Designing an antibody Fv against a DUF2787 family protein from Yersinia intermedia

Target sequence: MKSKLLAVSFVFRDIHYSPDNGGYHPVEIRLTHDNDQFYFDYITDLAYMGHVYPELEKEIDFSWSQHYAFYAGVGDLTHRDGCELFTLWQSNFINYWLMGVYTPQILWES

Starting Fv, with heavy (HC) and light (LC) chains each numbered sequentially: VH: QVQLLQSGAELVRPGASVTLSCKASGYTSSSSSNHWVKQTPVRGLDWIGAFFPKFGMIASNQKVKGRAILTADKSSSTAYMELRSLTSEDSAVYYCTRTDDEDYSTVWGTGTTVTVSS VL: DVLMTQTPLSLPVSLGGQASISCRSSQSLLDRDGNTYLEWYLQKPGQSPKLLIYKASNRQSGVPDRFSGSGSGTDFTLKISRVETEDLGVYYCFQGKKIPHTFGGGTKLEIK

Predicted starting complex, target first:
């Protein structure tokens, strides 16, 4: 008898990304599971931020569960601008995935 | 340090267009965004919009939507704003700014005075 | 739009004294990430505005520690201890949480 799956998260990391060297920004995608279907919860793109103690913070955040799009430096976007940003972001992400720049990790919740 | 040098003062007629430029010198990151801000004595500071070079995308204040065209040229590190269909209410000082999320920095340009005379 | 209300409009102080400027937003500036997207700027006479405080309480590089920002949600305060002549000008609060970004009406700091 299998455990009921509640959610799954995918973490995409460029292992060479650092404040000093740059690189491809990490991406976290969380899907929720209900009635044998998966739904987007959020997609978050992170970047190192800060001069003295750089830490990974959200740069771009798309939330289906909370109905917002966020871009650092600008804040929350309108729905139309958020949709446009997602289309452009998604095209870049797919290209980077196809280029093999990420080391993926899968995390599940039950 | 980053400096933003803006184009010189403009005297234009109602109904015309003006293009303002903003050249960055010094280091800039790919995560930066370019913003434009209007200043008048009566209304103070008004945000016009932002251009995101990484995606070639614009977000703008609905008050100027369709009249303000924001672009940038990476090779010259220069941001541009074209403001169309000018009226006397567009007379103001226009600032460019650059916000860099990775450094928590916002730098302001020197400002460009636009005078729209009837 | 998020309305930003600053008080007072004019603030006379003695050199070496303390100043306190209030800013109220019509909506919370606290984001889901725990950051508060409130900034403070100083515009000295004849100059463009200059960032002092970001994310409500963080001093920008090169800003003296006599400047401090505080507050959360909708109520924010900029405090300036030991006021110097270089501090004179107009102070603006600013929200970067939602577009269009909006500024307060300004507070002119001047010597008594």
């Amino acid at each position: 008898m299998k455990s009921k799956l509640l959610a799954v998260s995918f973490v995409f990391r460029d292992i060479h990304y650092s404040p000093d060297n740059g690189g491809y920004h990490p991406v976290e995608i969380r899907l929720t599971h209900d009635n044998d279907q998966f739904y987007f919860d959020y997609i978050t793109d992170l970047a190192y931020m800060g001069h003295v103690y750089p830490e990974l913070e959200k740069e771009i955040d798309f939330s289906w569960s909370q109905h917002y799009a966020f871009y650092a430096g600008v804040g929350d976007l309108t729905h139309r601008d958020g949709c446009e940003l997602f289309t452009l972001w998604q095209s870049n992400f797919i290209n980077y995935w196809l280029m093999g720049v990420y080391t993926p990790q899968i995390l599940w919740e039950s | 340090q980053v400096q933003l040098l803006q184009s010189g003062a403009e005297l234009v007629r109602p109904g015309a267009s003006v293009t303002l430029s903003c050249k960055a010198s010094g280091y800039t990151s790919s995560s930066s965004s370019n913003h434009w801000v209007k200043q008048t004595p009566v209304r103070g500071l008004d945000w016009i919009g932002a251009f995101f070079p990484k995606f070639g995308m614009i977000a703008s204040n609905q008050k100027v939507k369709g009249r303000a065209i924001l672009t940038a040229d990476k090779s010259s590190s220069t941001a541009y704003m074209e403001l169309r269909s000018l009226t006397s209410e567009d007379s103001a000082v226009y600032y460019c700014t650059r916000t860099d999320d990775e450094d928590y920095s916002t730098v302001w340009g020197t400002g460009t005075t636009v005078t729209v005379s009837s | 739009d998020v309305l930003m209300t600053q008080t007072p409009l004019s603030l006379p102080v003695s050199l070496g004294g303390q100043a306190s400027i209030s800013c109220r937003s019509s909506q919370s500036l606290l984001d889901r990430d725990g950051n508060t997207y409130l900034e403070w700027y100083l515009q000295k006479p004849g100059q463009s505005p200059k960032l002092l405080i970001y994310k409500a309480s963080n001093r920008q590089s090169g800003v003296p520690d006599r400047f401090s920002g505080s507050g959360s949600g909708t109520d924010f305060t900029l405090k300036i201890s030991r006021v110097e002549t270089e501090d004179l000008g107009v102070y603006y609060c600013f929200q970067g949480k939602k577009i269009p970004h909006t500024f307060g009406g300004g507070t002119k700091l001047e010597i008594k």

Every structure and binding outcome described here is a computational prediction, not a measurement.

1. Is there any binding penalty from HC S33P, HC M57F and LC R32S? Prediction: yes, a large one. In the starting design, our reference, HC Ser33 (CDR-H1) grazes target Gly73 and Val74, while HC Met57 (CDR-H2) rests on the target helix spanning Asp81 to Leu88. LC Arg32 (CDR-L1) hydrogen-bonds to target Tyr68 and forms a salt bridge with Asp76, a charge pairing serine cannot make. The variant has no reliable pose, so the cause stays uncertain.

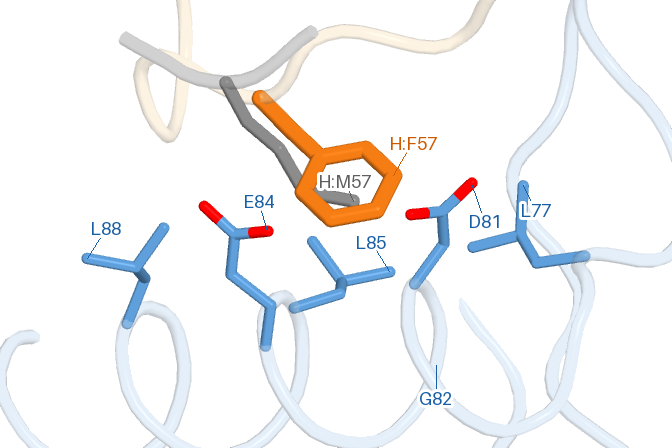
HC M57F overlaid on the reference pose near target Asp81, Glu84, Leu85 and Leu88, with the old side chain gray, the new one orange and target residues blue. Dashes in these pictures mark polar contacts in a single prediction; some don't hold up in repeat predictions, and the text doesn't count them.

2. True or false: would HC D101G with LC R32S boost affinity? Prediction: false; it falls sharply. Glycine removes the charge of HC Asp101 (CDR-H3), which lies near the similarly negative target Glu59. That should help, yet again no dependable pose emerges. Suspicion falls on the change both variants share, LC R32S.

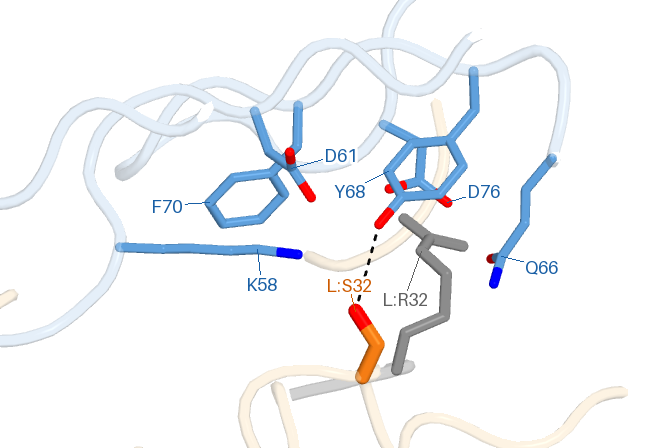
LC R32S near target Lys58, Tyr68 and Asp76.

3. Is the variant with HC F52Y and HC F55L going to bind worse? Prediction: yes, much worse. In CDR-H2, Phe52 lies against target Tyr71 and Val74, and Phe55 nestles among target Ile60, Tyr71, Leu85, Leu88 and Trp89. An added hydroxyl or a smaller side chain may suit these hydrophobic surfaces poorly, but no trustworthy pose confirms either idea.

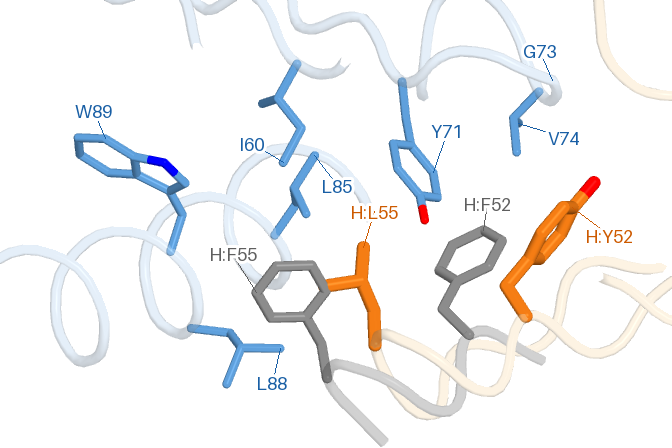
HC F52Y and HC F55L near target Tyr71, Val74, Leu88 and Trp89.

4. Do HC F52I, HC M57F and HC D101G do anything to binding? Prediction: yes, they strengthen it. HC Ile52 and Phe57 keep their predecessors' partners, and HC His35 now meets target Val74. HC Gly101 sheds the repulsion with target Glu59, a plausible benefit, though credit cannot be divided. This variant becomes the reference.

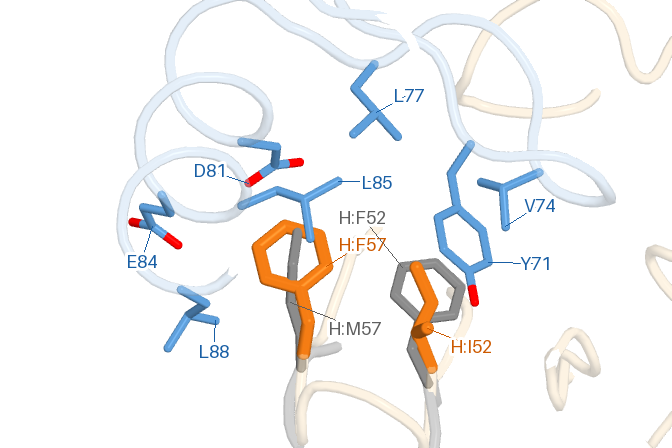
HC F52I and HC M57F near target Tyr71, Val74, Leu85 and Leu88.

5. If we introduce HC H35S and HC I52V, does binding go down? Prediction: yes, it drops. Both side chains shrink and lose target Val74: HC Ser35 (CDR-H1) holds no stable contact, and HC Val52 keeps only target Tyr71. Leaving the hydrophobic valine less covered probably costs binding.

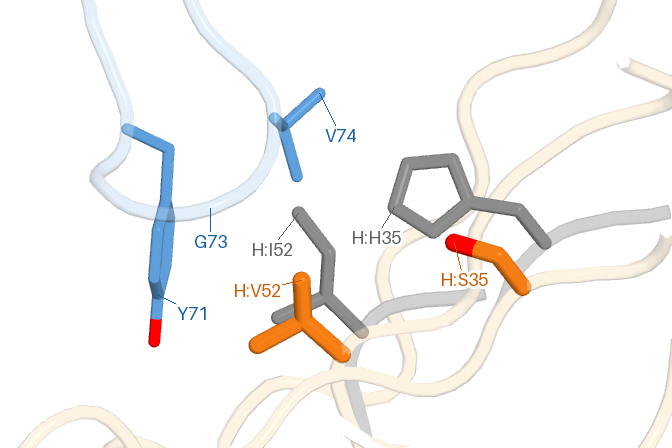
HC H35S and HC I52V near target Tyr71, Gly73 and Val74.

6. What do HC F55Y and LC R32S mean for target engagement? Prediction: probably far weaker engagement. HC Tyr55 retains phenylalanine's partners and adds target Asn92, but LC Ser32 loses the bonds to target Tyr68 and Asp76. The Fv shifts, and HC Ser31 and Lys54 let go of target Glu59. Losing the arginine again looks costly, although the new hydroxyl may contribute.

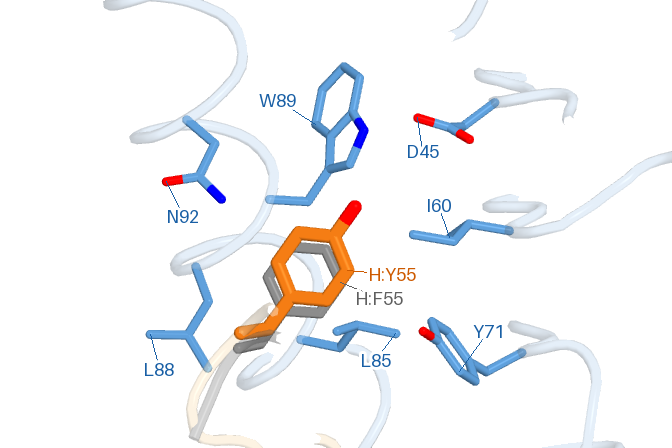
HC F55Y near target Ile60, Tyr71, Trp89 and Asn92.

7. Do HC F55I and LC D33T carry a penalty? Prediction: yes, a heavy one. Of the hydrophobic pocket that HC Phe55 occupies, isoleucine reaches only target Tyr71. LC Thr33 (CDR-L1), lacking aspartate's charge, scarcely meets target Lys58. The underfilled pocket is the likelier explanation.

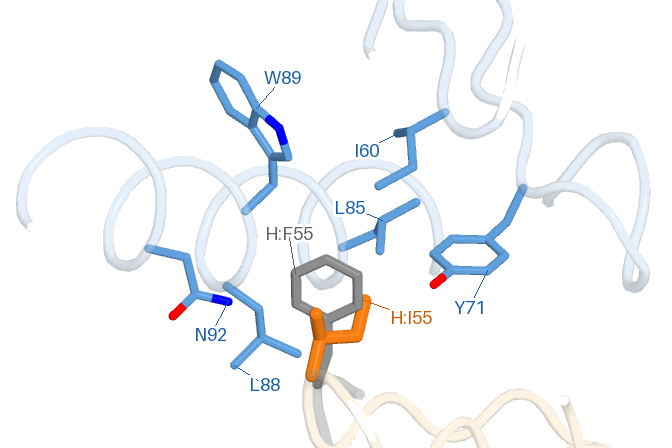
HC F55I near target Ile60, Tyr71, Leu88 and Trp89.

8. True or false: would HC E102Y, HC Y104H and LC K98E raise affinity? Prediction: false; it stays about level. In CDR-H3, Tyr102 trades a backbone hydrogen bond with target Gly50 for packing on Met49, while His104 loses tyrosine's contact with target Ala72 and Gly73. LC Glu98 (CDR-L3) lies closer against target Asp76. Gains and losses may cancel, and the reference stands.

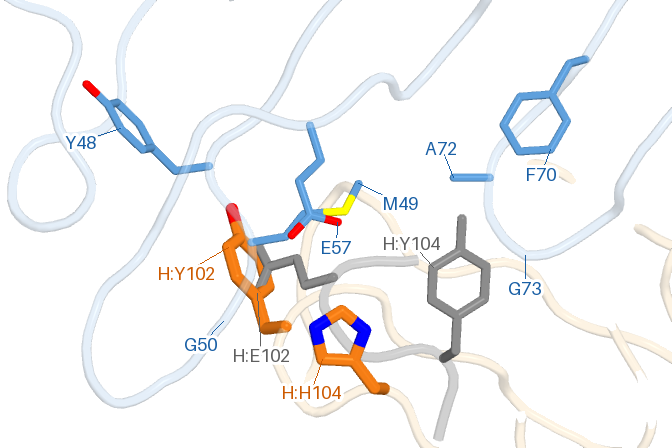
HC E102Y and HC Y104H near target Met49, Gly50, Ala72 and Gly73.

9. Will the variant with HC E102K and LC I99T bind worse? Prediction: no, better. HC Lys102 gives up the Gly50 bond but forms a salt bridge with target Glu57, suiting this acidic neighborhood. LC Thr99 (CDR-L3) exchanges packing on target Leu77 and Thr78 for an added hydrogen bond to the Asp76 backbone. Either could explain the gain, and both enter the reference.

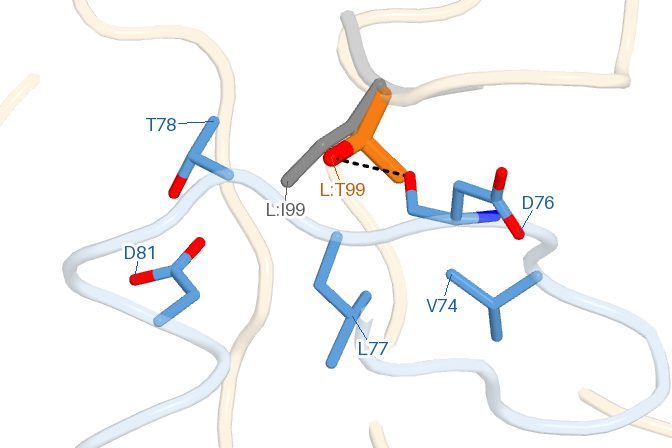
LC I99T near target Asp76, Leu77 and Thr78.

10. Do HC A50V, LC R32D and LC T99Y affect binding at all? Prediction: yes, they weaken it greatly. HC Ala50 (CDR-H2) touches target Val74, where valine might crowd. LC Asp32 would face target Asp76 with a like charge, and LC Tyr99 is much bulkier than threonine. With no credible pose, these remain guesses.

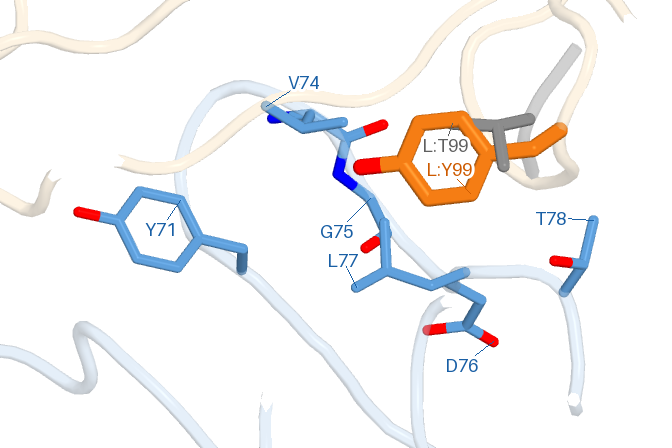
LC T99Y overlaid on the reference pose near target Asp76, Leu77 and Thr78.

11. If we make HC S31R, HC H35W and LC H101F, does binding go down? Prediction: yes, steeply. HC Arg31 (CDR-H1) still touches target Met49. However, HC Trp35 loses histidine's hydrogen bond to the target Gly73 backbone and its packing on Val74, while LC Phe101 (CDR-L3) cannot bond to the Val74 backbone. This stretch seems to favor compact polar partners.

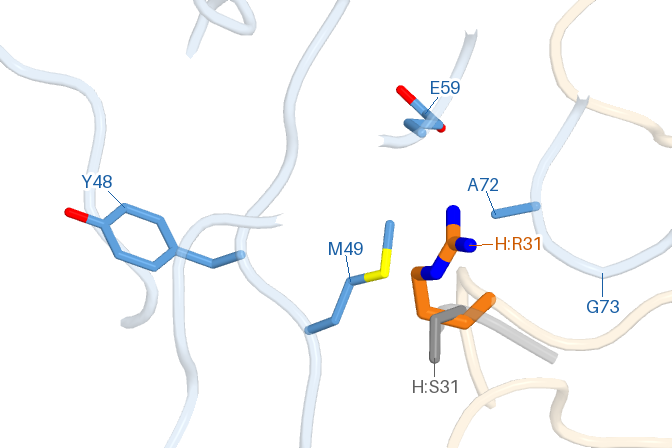
HC S31R near target Met49, Glu59 and Ala72.

12. What follows for engagement from HC I52F and LC T99R? Prediction: it is probably much weaker. The restored HC Phe52 extends from target Tyr71 to Gly73 and Val74. LC Arg99 pairs with target Asp81 but abandons the Asp76 backbone, and the pose moves. The new contacts apparently cannot make up for those displaced.

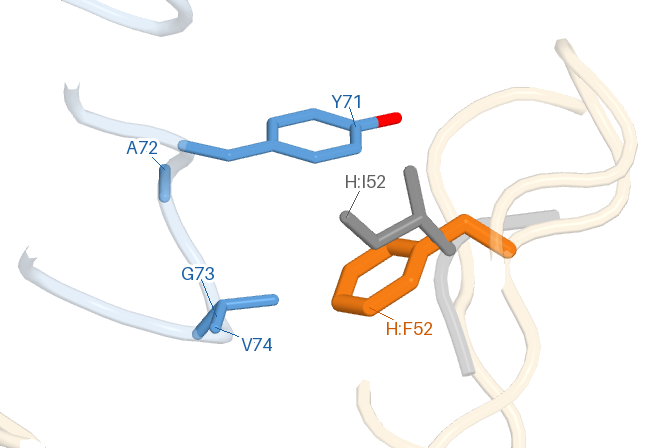
HC I52F near target Tyr71, Gly73 and Val74.

13. Any penalty from LC R32S with LC T99V? Prediction: yes, a severe one. Valine has threonine's shape without its hydroxyl, and serine lacks arginine's reach and charge. Both changes plausibly loosen the hold on target Asp76, though the model finds no convincing pose.

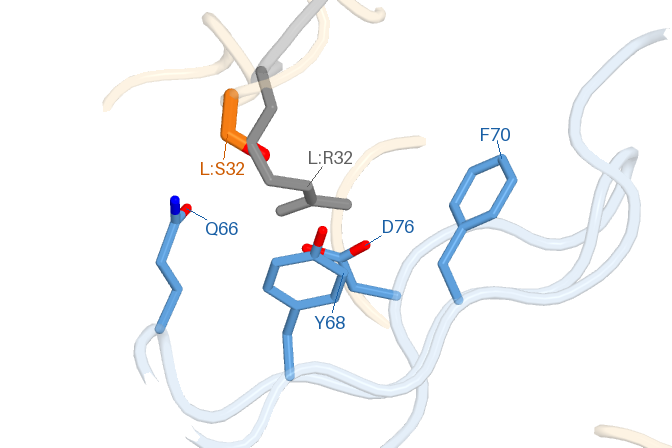
LC R32S overlaid on the reference pose near target Tyr68, Phe70 and Asp76.

14. True or false: would HC G101A and LC G96K improve affinity? Prediction: false; it is about unchanged. HC Ala101 packs against target Met49 and Ala72, which glycine only brushes, but HC Ser31 loses Met49. LC Lys96 (CDR-L3) stays at the fringe of target Val74 and Gly75. Both changes seem tolerated, and neither is kept.

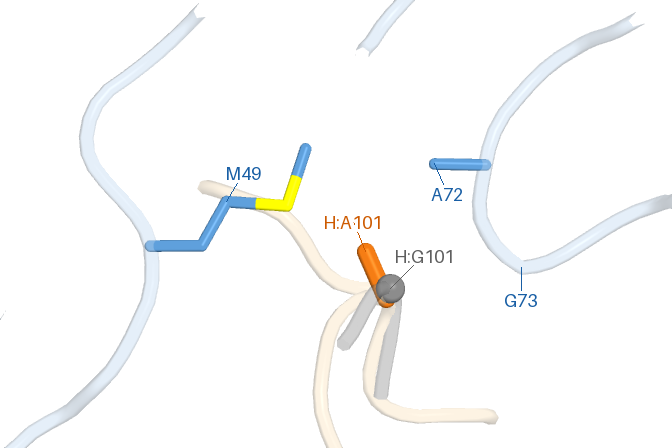
HC G101A near target Met49, Ala72 and Gly73.

15. Is the variant with HC Y27H, HC F57I and HC Y104F going to bind worse? Prediction: no, about equally. HC His27 (CDR-H1) still touches target His51, and HC Ile57 still covers the helix. HC Phe104 loses a hydrogen bond to target Gly73 but gains packing on Phe70. These look like even exchanges, and the reference remains.

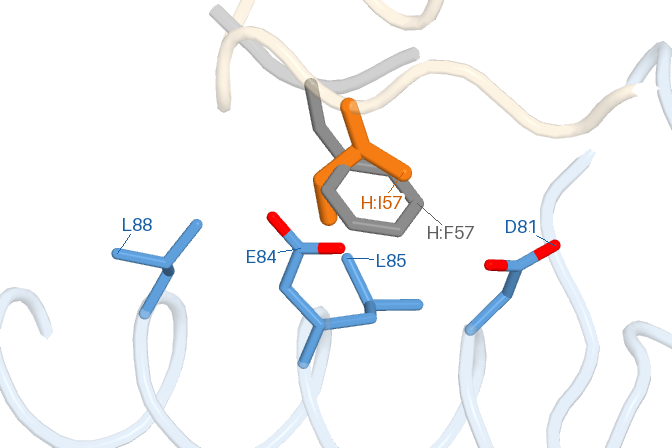
HC F57I near target Glu84, Leu85 and Leu88.

16. Do HC Y104M and LC T99N do anything to binding? Prediction: yes, they weaken it greatly. HC Met104 hardly reaches target Gly73, and LC Asn99, although polar, loses the bonds to the target Asp76 backbone. Since earlier variants tolerate lost contacts at HC 104, the threonine is the stronger suspect.

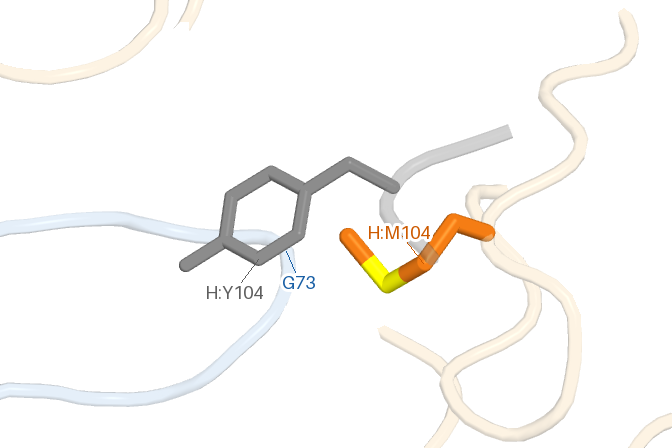
HC Y104M near target Gly73, with the reference overlaid on the new pose.

17. If we introduce HC S33P and LC H101N, does binding go down? Prediction: no, it goes up. HC Pro33 trades a hydrogen bond to target Gly73 for packing on Tyr71, Gly73 and Val74, a surface suited to its nonpolar ring. LC Asn101 no longer packs on Val74 but preserves the bond to its backbone. HC Ser31 also gains bonds to target Glu59 and Tyr71. The two changes are kept together, with neither tested alone.

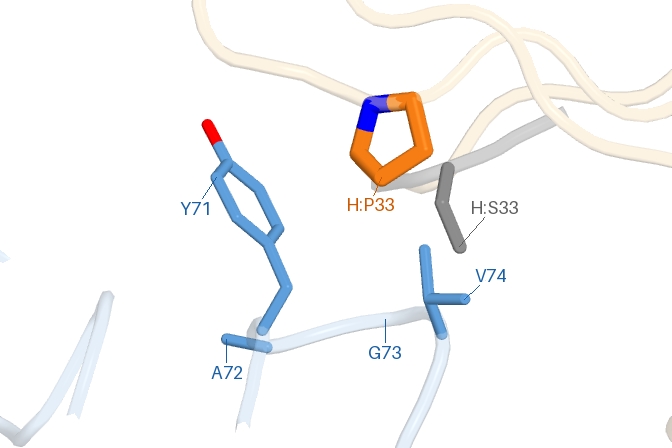
HC S33P near target Tyr71, Gly73 and Val74.

This last variant is the best overall, with a confidently modelled interface and much stronger predicted binding than the start. It carries HC S33P, F52I, M57F, D101G and E102K, plus LC I99T and H101N.

Final sequence: VH: QVQLLQSGAELVRPGASVTLSCKASGYTSSSSPNHWVKQTPVRGLDWIGAFIPKFGFIASNQKVKGRAILTADKSSSTAYMELRSLTSEDSAVYYCTRTDGKDYSTVWGTGTTVTVSS VL: DVLMTQTPLSLPVSLGGQASISCRSSQSLLDRDGNTYLEWYLQKPGQSPKLLIYKASNRQSGVPDRFSGSGSGTDFTLKISRVETEDLGVYYCFQGKKTPNTFGGGTKLEIK

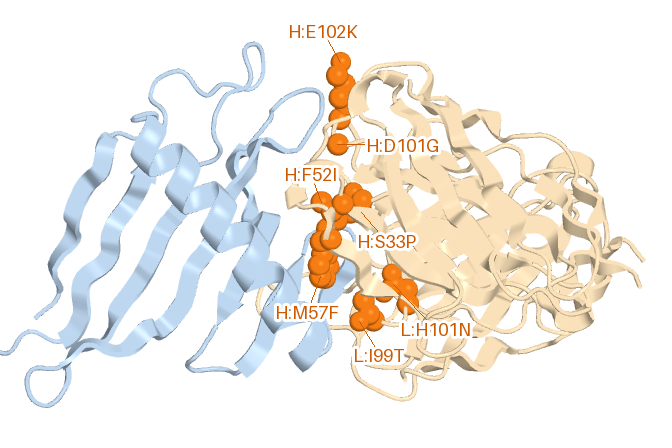
The final complex, with the target pale blue, the Fv pale orange and side chains that differ from the start as orange spheres.

What does this target want? The predictions favor phenylalanine at HC 55, filling the pocket around target Ile60, Tyr71 and Trp89, and a hydrophobic side chain at HC 57 against the helix. Along target Tyr71 to Val74, they favor nonpolar HC Pro33 and Ile52, with HC His35 and LC Asn101 hydrogen-bonding to the backbone. Around target Asp76, they favor the positive charges of LC Arg32 and Lys97 and the small hydroxyl side chain of LC Thr99.

Near target Glu57 and Glu59, the preference is for a small, neutral HC 101 and a lysine at HC 102, although its salt bridge is absent from the final model. HC 104 appears more forgiving. The predictions argue against replacing LC Arg32, LC Thr99, HC His35 or HC Phe55: every variant that does so fares worse, though always with other changes alongside.